Scientist: Our target is a Bacillota protein containing an IS110-like transposase N-terminal domain. The binder is an antibody Fv, with heavy (HC) and light (LC) chains each numbered sequentially.

Target: MEILIERCCGLDVHKKSITACIITPKGKEIRSFETLTRRLVDLVDWIKSERCSHVAMESTGDYWKPIYNLLELEDVKPIVVNAQHIKAVPGEKRM

Starting design: VH: EVQLVQSGAEVKKPGASVKVSCKASGYTYTFPYSYWVRQAPGQGLEWIGEIDTVFDKINFNEKFKSRATLTVDTSTSTAYLELSSLRSEDTAVYYCARILLSYYWGQGTLVTVSS VL: DIQMTQSPSSLSASVGDRVTITCKASQNIDGSLAWFQQKPGKAPKGLIRSAKTLLSGVPSRFSGSGSGTDFTLTISSLQPEDFATYYCQQYYSDEHTFGQGTKVEIK

The two are predicted to dock like this:
């Protein structure tokens, strides 16, 4: 099975916390991060250390914007979606 | 390039207050976060606190919490540390920093507290 | 709070030597650790964030390793400009703490 996106991250962004799930060929890992600018650097470093090329995120407010900006600065491809778009993007295999 | 420029040295008496400013220069500085450290003569680095205006959070070293105030004026890209009820052991160089993806430091502000 | 203990407190080494400085946290801090360099009379300079991530403009002879409680800063080939005091710092908790510093002297 050839999959174009082998290493990706899904983010569920809330006012006070972010739940991040990274999926790689090795498996799945979930971490939670406080919604604090300093903690977003840790999240970005984790996403990069797992070599994720794409990040899908869903947010209930404007708190996705600082994350989006940090990911872009690090050349990670952020996608802001609702719950339906998250299901469509990871499962489409358009890559 | 971002530079952090701090206010000049100050001499204070015990019981007074001091307010150190930290102005970001360079148009790309977008302020959301300011970090504060001090260093007494001949000593190591001591964290004072941080202020995050994106998420409206302020954290302090418990040692300073009752005497320290951190603020940011986003219109002037200037962060402030105010420390009240000064004591002789507060004599130190005070540094501001922005410690995110890149680390930027101010040049330091010497505050001398003597009677 | 989380105590950070560096060792050694000081060392002397020659240009070209490999230098290793360790930092031990009193409890798990995952990878939330930074390394700083400070020269006399100057502001600190960041070297490494997130335990292992080299900051922009920092020479590749510097590297960081470790996670959990045990961390190491390595200078692979010591240069004359590396004379400085080095600090580790945890930012895992809401109350950040620095190690006591390691002074590196060049012979």
């Amino acid at each position: 099975m050839e999959i174009l996106i082998e290493r990706c991250c899904g983010l569920d962004v809330h006012k006070k916390s972010i739940t991040a799930c990274i999926i790689t060929p090795k498996g799945k890992e979930i971490r939670s991060f406080e919604t604090l600018t300093r903690r977003l650097v840790d999240l970005v470093d984790w996403i990069k250390s797992e070599r994720c090329s794409h990040v899908a995120m869903e947010s209930t407010g404007d708190y996705w914007k600082p994350i989006y900006n940090l990911l872009e600065l690090e050349d990670v491809k952020p996608i802001v979606v609702n719950a339906q778009h998250i299901k469509a993007v990871p499962g489409e295999k358009r890559m | 390039e971002v530079q952090l420029v701090q206010s000049g040295a100050e001499v204070k008496k015990p019981g007074a207050s001091v307010k150190v400013s930290c102005k970001a220069s360079g148009y790309t500085y977008t302020f959301p976060y300011s970090y504060w450290v001090r260093q007494a003569p001949g000593q190591g680095l001591e964290w004072i606190g941080e202020i995050d205006t994106v998420f409206d959070k302020i954290n302090f070293n418990e040692k300073f919490k009752s005497r320290a105030t951190l603020t940011v004026d986003t219109s002037t890209s200037t962060a402030y540390l105010e420390l009240s009820s000064l004591r002789s052991e507060d004599t130190a160089v005070y540094y501001c920093a922005r410690i995110l993806l890149s680390y930027y430091w101010g040049q330091g502000t010497l505050v001398t507290v003597s009677s | 709070d989380i105590q950070m203990t560096q060792s050694p407190s000081s060392l002397s080494a020659s240009v070209g030597d490999r230098v290793t400085i360790t930092c031990k946290a009193s409890q798990n801090i995952d990878g939330s650790l930074a390394w700083f360099q400070q020269k006399p009379g100057k502001a600190p300079k960041g070297l490494i964030r997130s335990a292992k991530t080299l900051l922009s403009g920092v020479p590749s002879r510097f590297s960081g390793s470790g996670s959990g409680t045990d961390f190491t800063l390595t200078i692979s080939s010591l240069q004359p400009e590396d004379f400085a005091t080095y600090y580790c710092q945890q930012y895992y908790s809401d109350e950040h703490t620095f190690g006591q510093g390691t002074k590196v002297e060049i012979k």

Where is the site?

Colleague: It is mostly helical. Target Leu36, Leu40, Val41, Tyr63, Pro66, Leu70 and Leu73 offer hydrophobic surface, alongside charged Lys15, Glu34, Arg38, Arg39 and Asp45. Every structure and binding outcome here is computed rather than measured. Binder residues carry HC or LC, and the template is the best design so far.

Scientist: LC serine 93 hydrogen-bonds through its backbone to target Arg39. Is changing it to alanine affinity-enhancing, affinity-reducing or neutral?

Colleague: Neutral, by prediction, so the template stays. The alanine only grazes target Arg38 and Arg39, and LC Tyr91 loses its hydrogen bond to target Asp42. The serine hydroxyl seems dispensable.

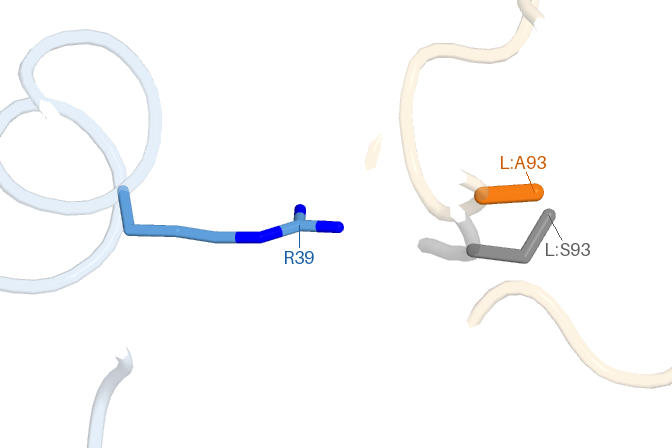
LC serine 93 (gray) to alanine (orange), with target Arg39 (blue). In every panel, a dashed line is a polar contact in that particular model; the description keeps to bonds found in a majority of the models.

Scientist: HC phenylalanine 55 lies against target Thr35, Leu36, Thr37, Leu40, Tyr63 and Pro66. Does a change to tyrosine retain, exceed or fall short of the template's binding?

Colleague: It is predicted to exceed it, and becomes the template. The ring keeps those neighbours except Tyr63. Target Arg38 gains contact with HC Ile99 but loses hydrogen bonds to LC Tyr91 and LC His96. Tyrosine adds a hydroxyl, though these contacts don't explain the gain.

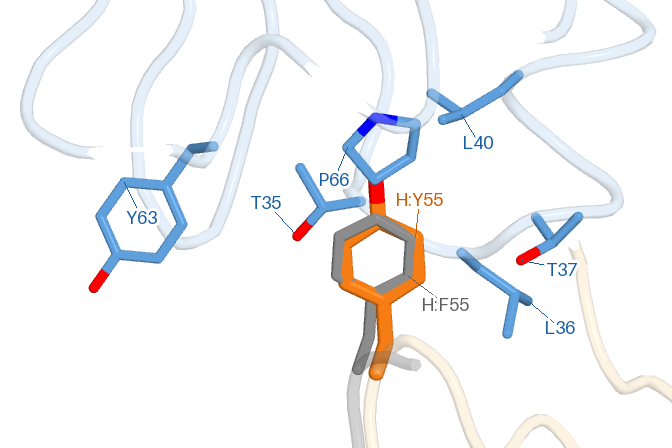
HC phenylalanine 55 to tyrosine, with target Thr35, Leu36, Thr37, Leu40, Tyr63 and Pro66.

Scientist: Would changing HC tyrosine 55 to leucine, in that patch around target Leu36, Leu40 and Pro66, give a worse binder or a better one?

Colleague: Far worse, as modelled. No reliable pose emerges, so I can only infer that hydrophobicity alone cannot replace the ring.

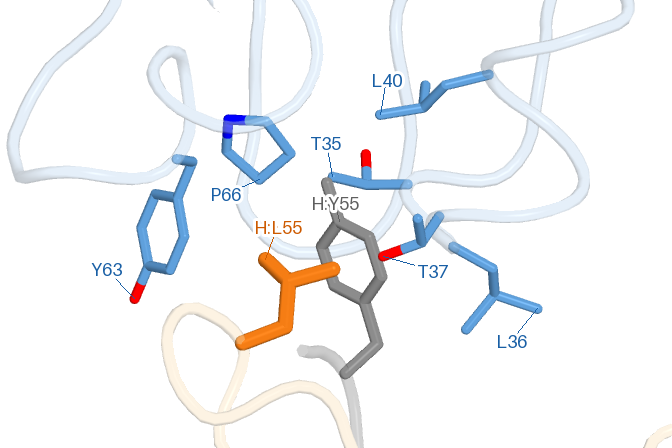
HC tyrosine 55 to leucine, with target Thr35, Leu36, Thr37, Leu40, Tyr63 and Pro66.

Scientist: LC tyrosine 91 touches target Arg38 and Asp42, and its backbone bonds to Arg39. How would you classify a change to phenylalanine?

Colleague: Affinity-enhancing in the prediction, so it joins HC Tyr55 in the template. Its backbone hydrogen-bonds to both arginines. HC Val54 and HC Tyr55 now meet target Tyr63, and HC Tyr55 bonds to that residue's backbone. Some contacts go, including the bond from LC Ser50 to target Asp45. Removing the hydroxyl may let the interface settle differently.

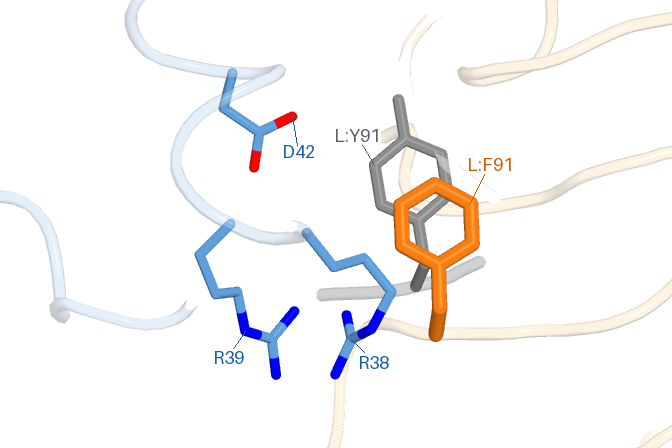
LC tyrosine 91 to phenylalanine, with target Arg38, Arg39 and Asp42.

Scientist: LC tyrosine 92 also bonds to target Arg39 through its backbone. How does a valine mutant compare with the template?

Colleague: It retains the predicted binding and isn't adopted. The bond survives, plausibly because it needs no particular side chain. LC Phe91 gains contact with target Arg38, while LC Asp94 loses its salt bridge to target Arg39.

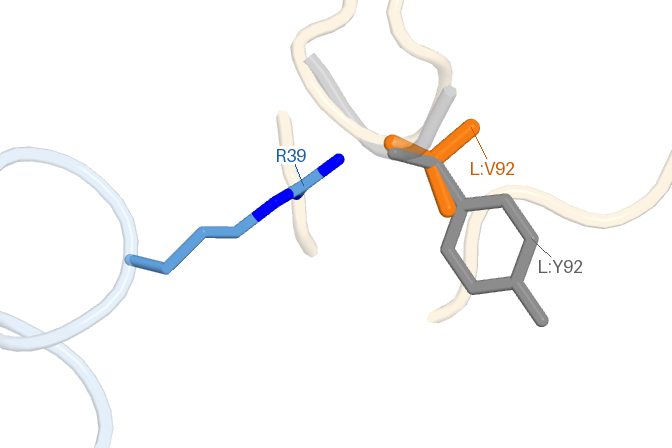
LC tyrosine 92 to valine, with target Arg39.

Scientist: HC tyrosine 55 now touches target Thr35, Leu36, Leu40, Tyr63 and Pro66. Would tryptophan there be better or worse?

Colleague: Worse, by computation. It keeps target Thr35, Leu36 and Tyr63 and reaches Lys15 and Ile18, but gives up Leu40, Pro66 and the bond to the Tyr63 backbone. The larger ring probably cannot sit as tyrosine does.

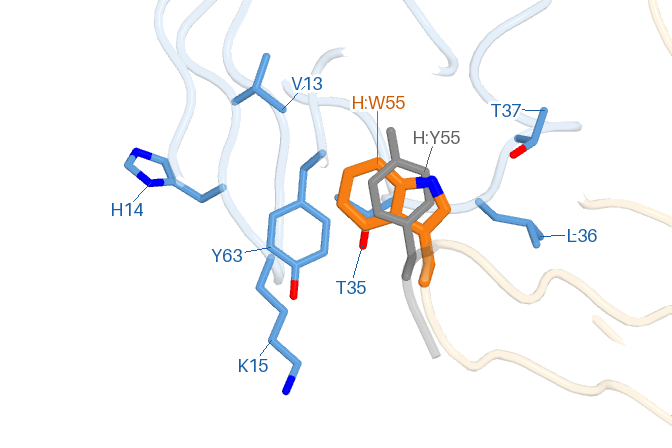
HC tyrosine 55 to tryptophan, with target residues including Lys15, Thr35, Leu36 and Tyr63.

Scientist: HC aspartate 56 rests against target Lys15 in a salt bridge. Which class does a change to glutamate fall into?

Colleague: Neutral for predicted affinity, so aspartate stays. Glutamate keeps both the contact and the bridge, suggesting that the flexible lysine accommodates either length of acid.

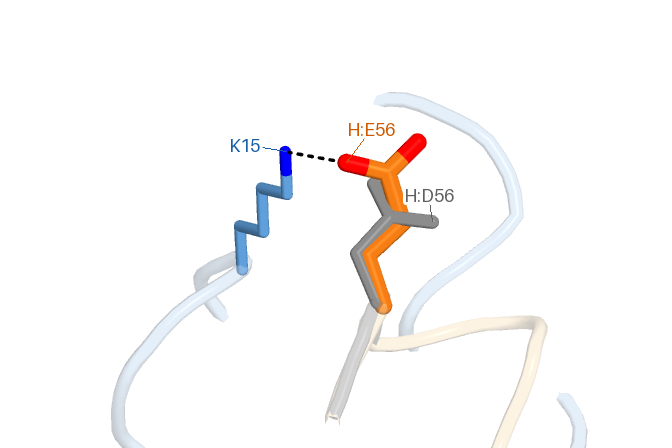
HC aspartate 56 to glutamate, with target Lys15.

Scientist: HC leucine 100, in CDR-H3, sits against target Thr37, Arg38 and Val41. Does a change to phenylalanine match, beat or trail the template?

Colleague: Its computed binding falls far short. The ring leaves those residues for target Leu70, and LC Asp94 loses its bridge to target Arg39. A flat ring seems to fit poorly where branched leucine nestles.

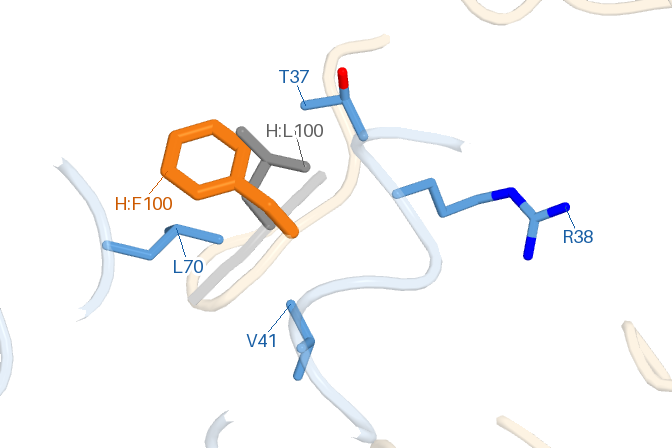
HC leucine 100 to phenylalanine, with target Thr37, Arg38, Val41 and Leu70.

Scientist: Would HC tyrosine 55 to methionine, replacing the ring beside target Leu40 and Tyr63, help or hurt?

Colleague: It is expected to hurt binding greatly. Methionine touches only target Thr35 and Pro66, and HC Val54 loses target Tyr63. A flexible chain probably cannot supply the ring's broad face.

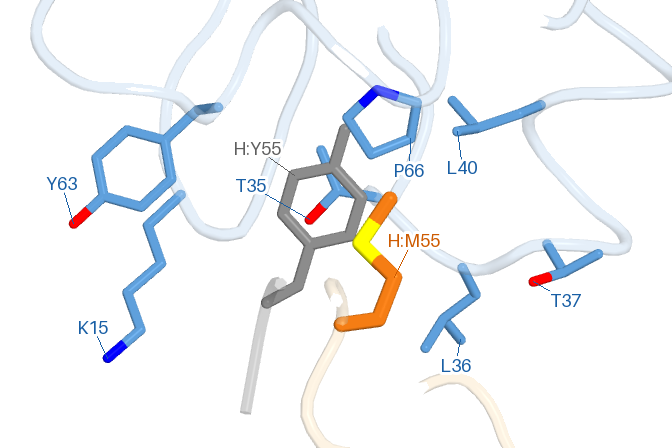
HC tyrosine 55 to methionine, with target residues including Thr35, Leu40, Tyr63 and Pro66.

Scientist: How would you classify HC leucine 100 to tryptophan, at the contact with target Thr37, Arg38 and Val41?

Colleague: It is predicted to be strongly affinity-reducing. Tryptophan touches target Thr37, Leu40, Val41, Val44 and Leu70, but the antibody shifts, separating HC Asp56 from target Lys15 and HC Leu101 from target Leu70. Its bulk apparently gains local contact at the expense of the wider fit.

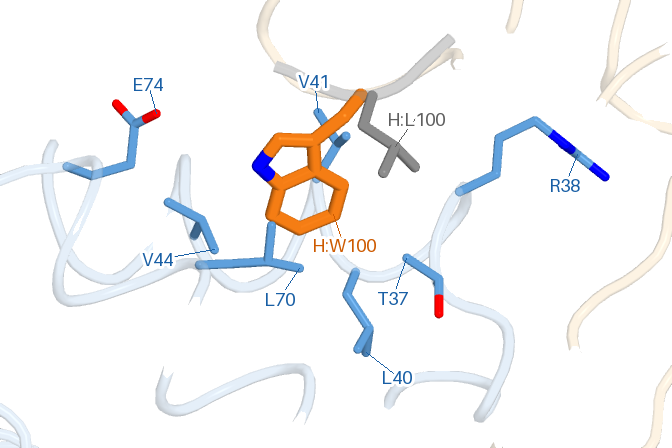
HC leucine 100 to tryptophan, with target residues including Thr37, Leu40, Val41, Val44 and Leu70.

Scientist: HC aspartate 52 touches target Leu36 and hydrogen-bonds to the backbone and side chain of Thr37. Where does a histidine mutant stand against the template?

Colleague: It falls short in modelled binding. Histidine still bonds to target Thr37, but not to its backbone. The antibody moves, and HC Glu50 loses its salt bridge to target Arg38. The compact carboxylate likely holds CDR-H2 in register.

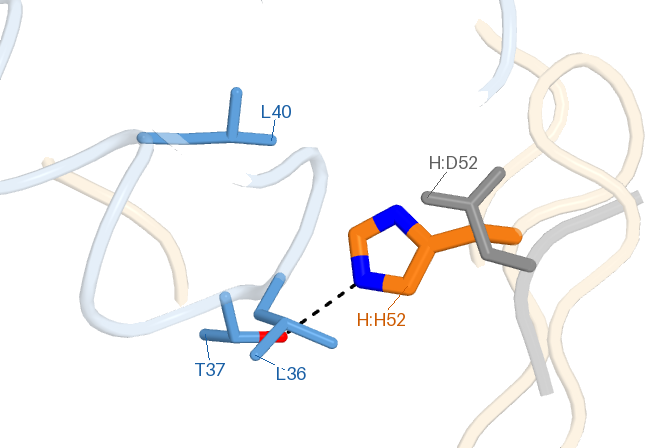
HC aspartate 52 to histidine, with target Leu36, Thr37 and Leu40.

Scientist: HC isoleucine 99 just brushes target Arg38. Would changing it to valine loosen or tighten the antibody's hold on the target?

Colleague: Neither, the prediction says, and isoleucine stays. Valine's contact is equally faint, so the missing carbon probably contributes little.

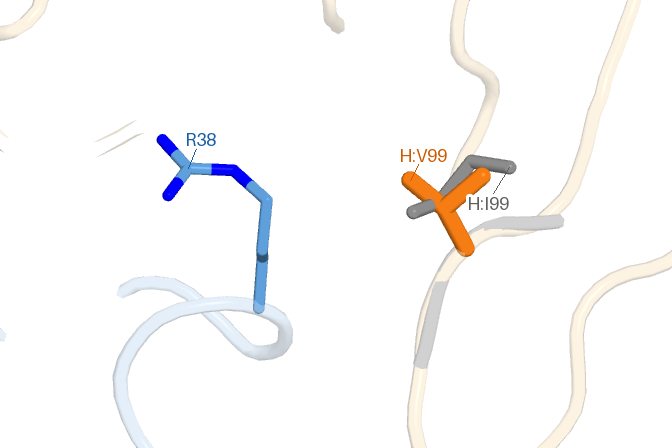
HC isoleucine 99 to valine, with target Arg38.

Scientist: HC tyrosine 55 reaches from target Leu36 across to Tyr63 and Pro66. Is a change to serine enhancing, reducing or neutral?

Colleague: It sharply reduces predicted affinity. Serine touches only target Leu36, the binder repositions, and HC Lys57 loses its bridge to target Glu34. A hydroxyl without the ring's reach appears insufficient.

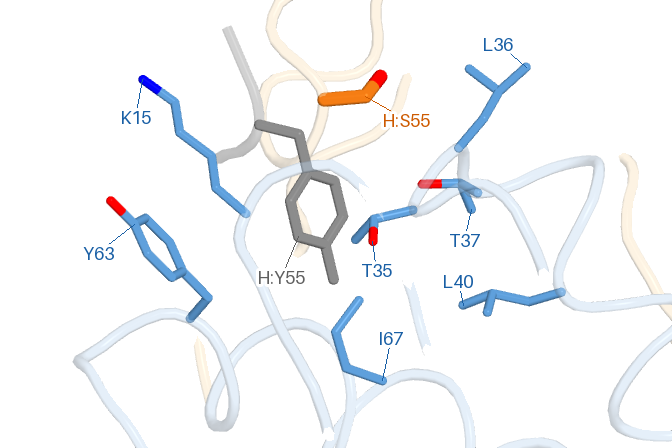
HC tyrosine 55 to serine, with target residues including Thr35, Leu36, Leu40 and Tyr63.

Scientist: With LC Phe91 present, HC tyrosine 55 has that bond to target Tyr63. Does changing it to leucine on this template retain, exceed or fall short of its binding?

Colleague: It is again predicted to fall far short. In a displaced pose, leucine meets target Lys16 and Glu34, and HC Asp52 loses its bonds to target Thr37. The ring may help position the whole loop.

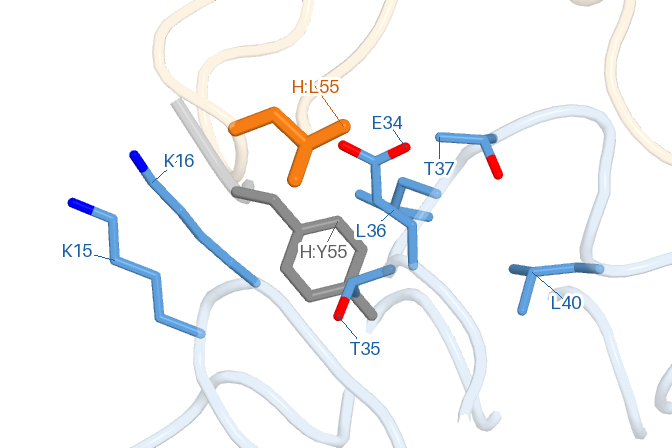
HC tyrosine 55 to leucine, with target residues including Lys16, Glu34, Leu36 and Leu40.

Scientist: HC threonine 30, in CDR-H1, has no consistent target contact. Would a change to lysine be worse or better?

Colleague: Better, as computed, and it enters the template. Lysine only skims target Asn69, while HC Tyr27 gains contact with target Leu73. The benefit may be indirect, through how the loop lies.

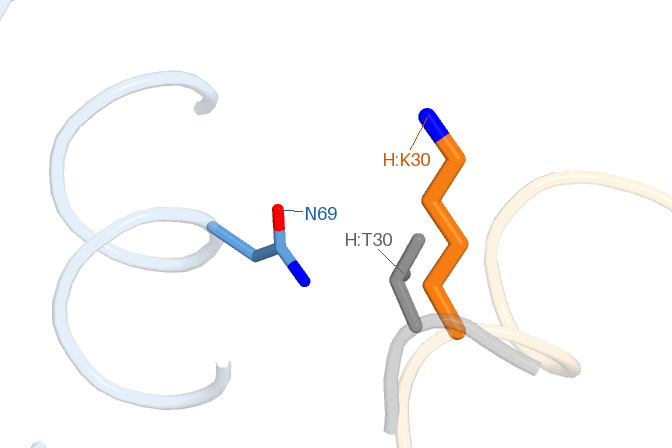
HC threonine 30 to lysine, with target Asn69.

Scientist: LC threonine 53, in CDR-L2, also lacks a lasting target contact. How do you classify a change to valine?

Colleague: Neutral for expected affinity, so threonine stays. Valine doesn't engage the target either, which probably explains the indifference.

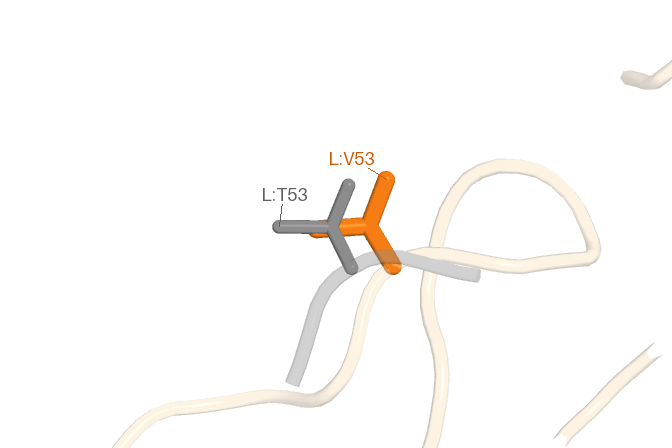
LC threonine 53 to valine, with no target residue near enough to draw.

Scientist: Which design is best overall?

Colleague: The one combining HC phenylalanine 55 to tyrosine, LC tyrosine 91 to phenylalanine and HC threonine 30 to lysine. It is predicted to bind far better than the start, with a confidently modelled interface.

Final design: VH: EVQLVQSGAEVKKPGASVKVSCKASGYTYKFPYSYWVRQAPGQGLEWIGEIDTVYDKINFNEKFKSRATLTVDTSTSTAYLELSSLRSEDTAVYYCARILLSYYWGQGTLVTVSS VL: DIQMTQSPSSLSASVGDRVTITCKASQNIDGSLAWFQQKPGKAPKGLIRSAKTLLSGVPSRFSGSGSGTDFTLTISSLQPEDFATYYCQQFYSDEHTFGQGTKVEIK

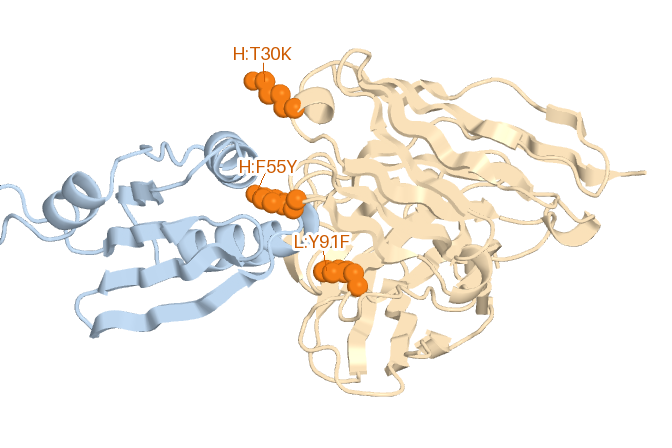
The final complex, with the target pale blue, the binder pale orange and the changed side chains as orange spheres.

Scientist: So what does this target want from a binder?

Colleague: The predictions favor a single aromatic ring at HC 55, preferably tyrosine, against target Leu36, Leu40, Tyr63 and Pro66. They favor leucine at HC 100 beside target Val41, and aspartate at HC 52 bonding to target Thr37. Phenylalanine is preferred at LC 91, where the backbone engages target Arg38 and Arg39, as is lysine at peripheral HC 30.

Around that core, the model pairs HC Glu50 with target Arg38, an acid at HC 56 with target Lys15, HC Lys57 with target Glu34, LC Arg49 with target Asp45, and LC Asp94 with target Arg39. HC Phe31 and HC Leu101 cover target Leu70 and Leu73. Of these surrounding positions, only HC 56 is probed by a mutant.

The predictions argue against nonaromatic side chains or tryptophan at HC 55, aromatic bulk at HC 100, and histidine at HC 52. New local contacts seem to count for little when they pull the rest of the interface out of place.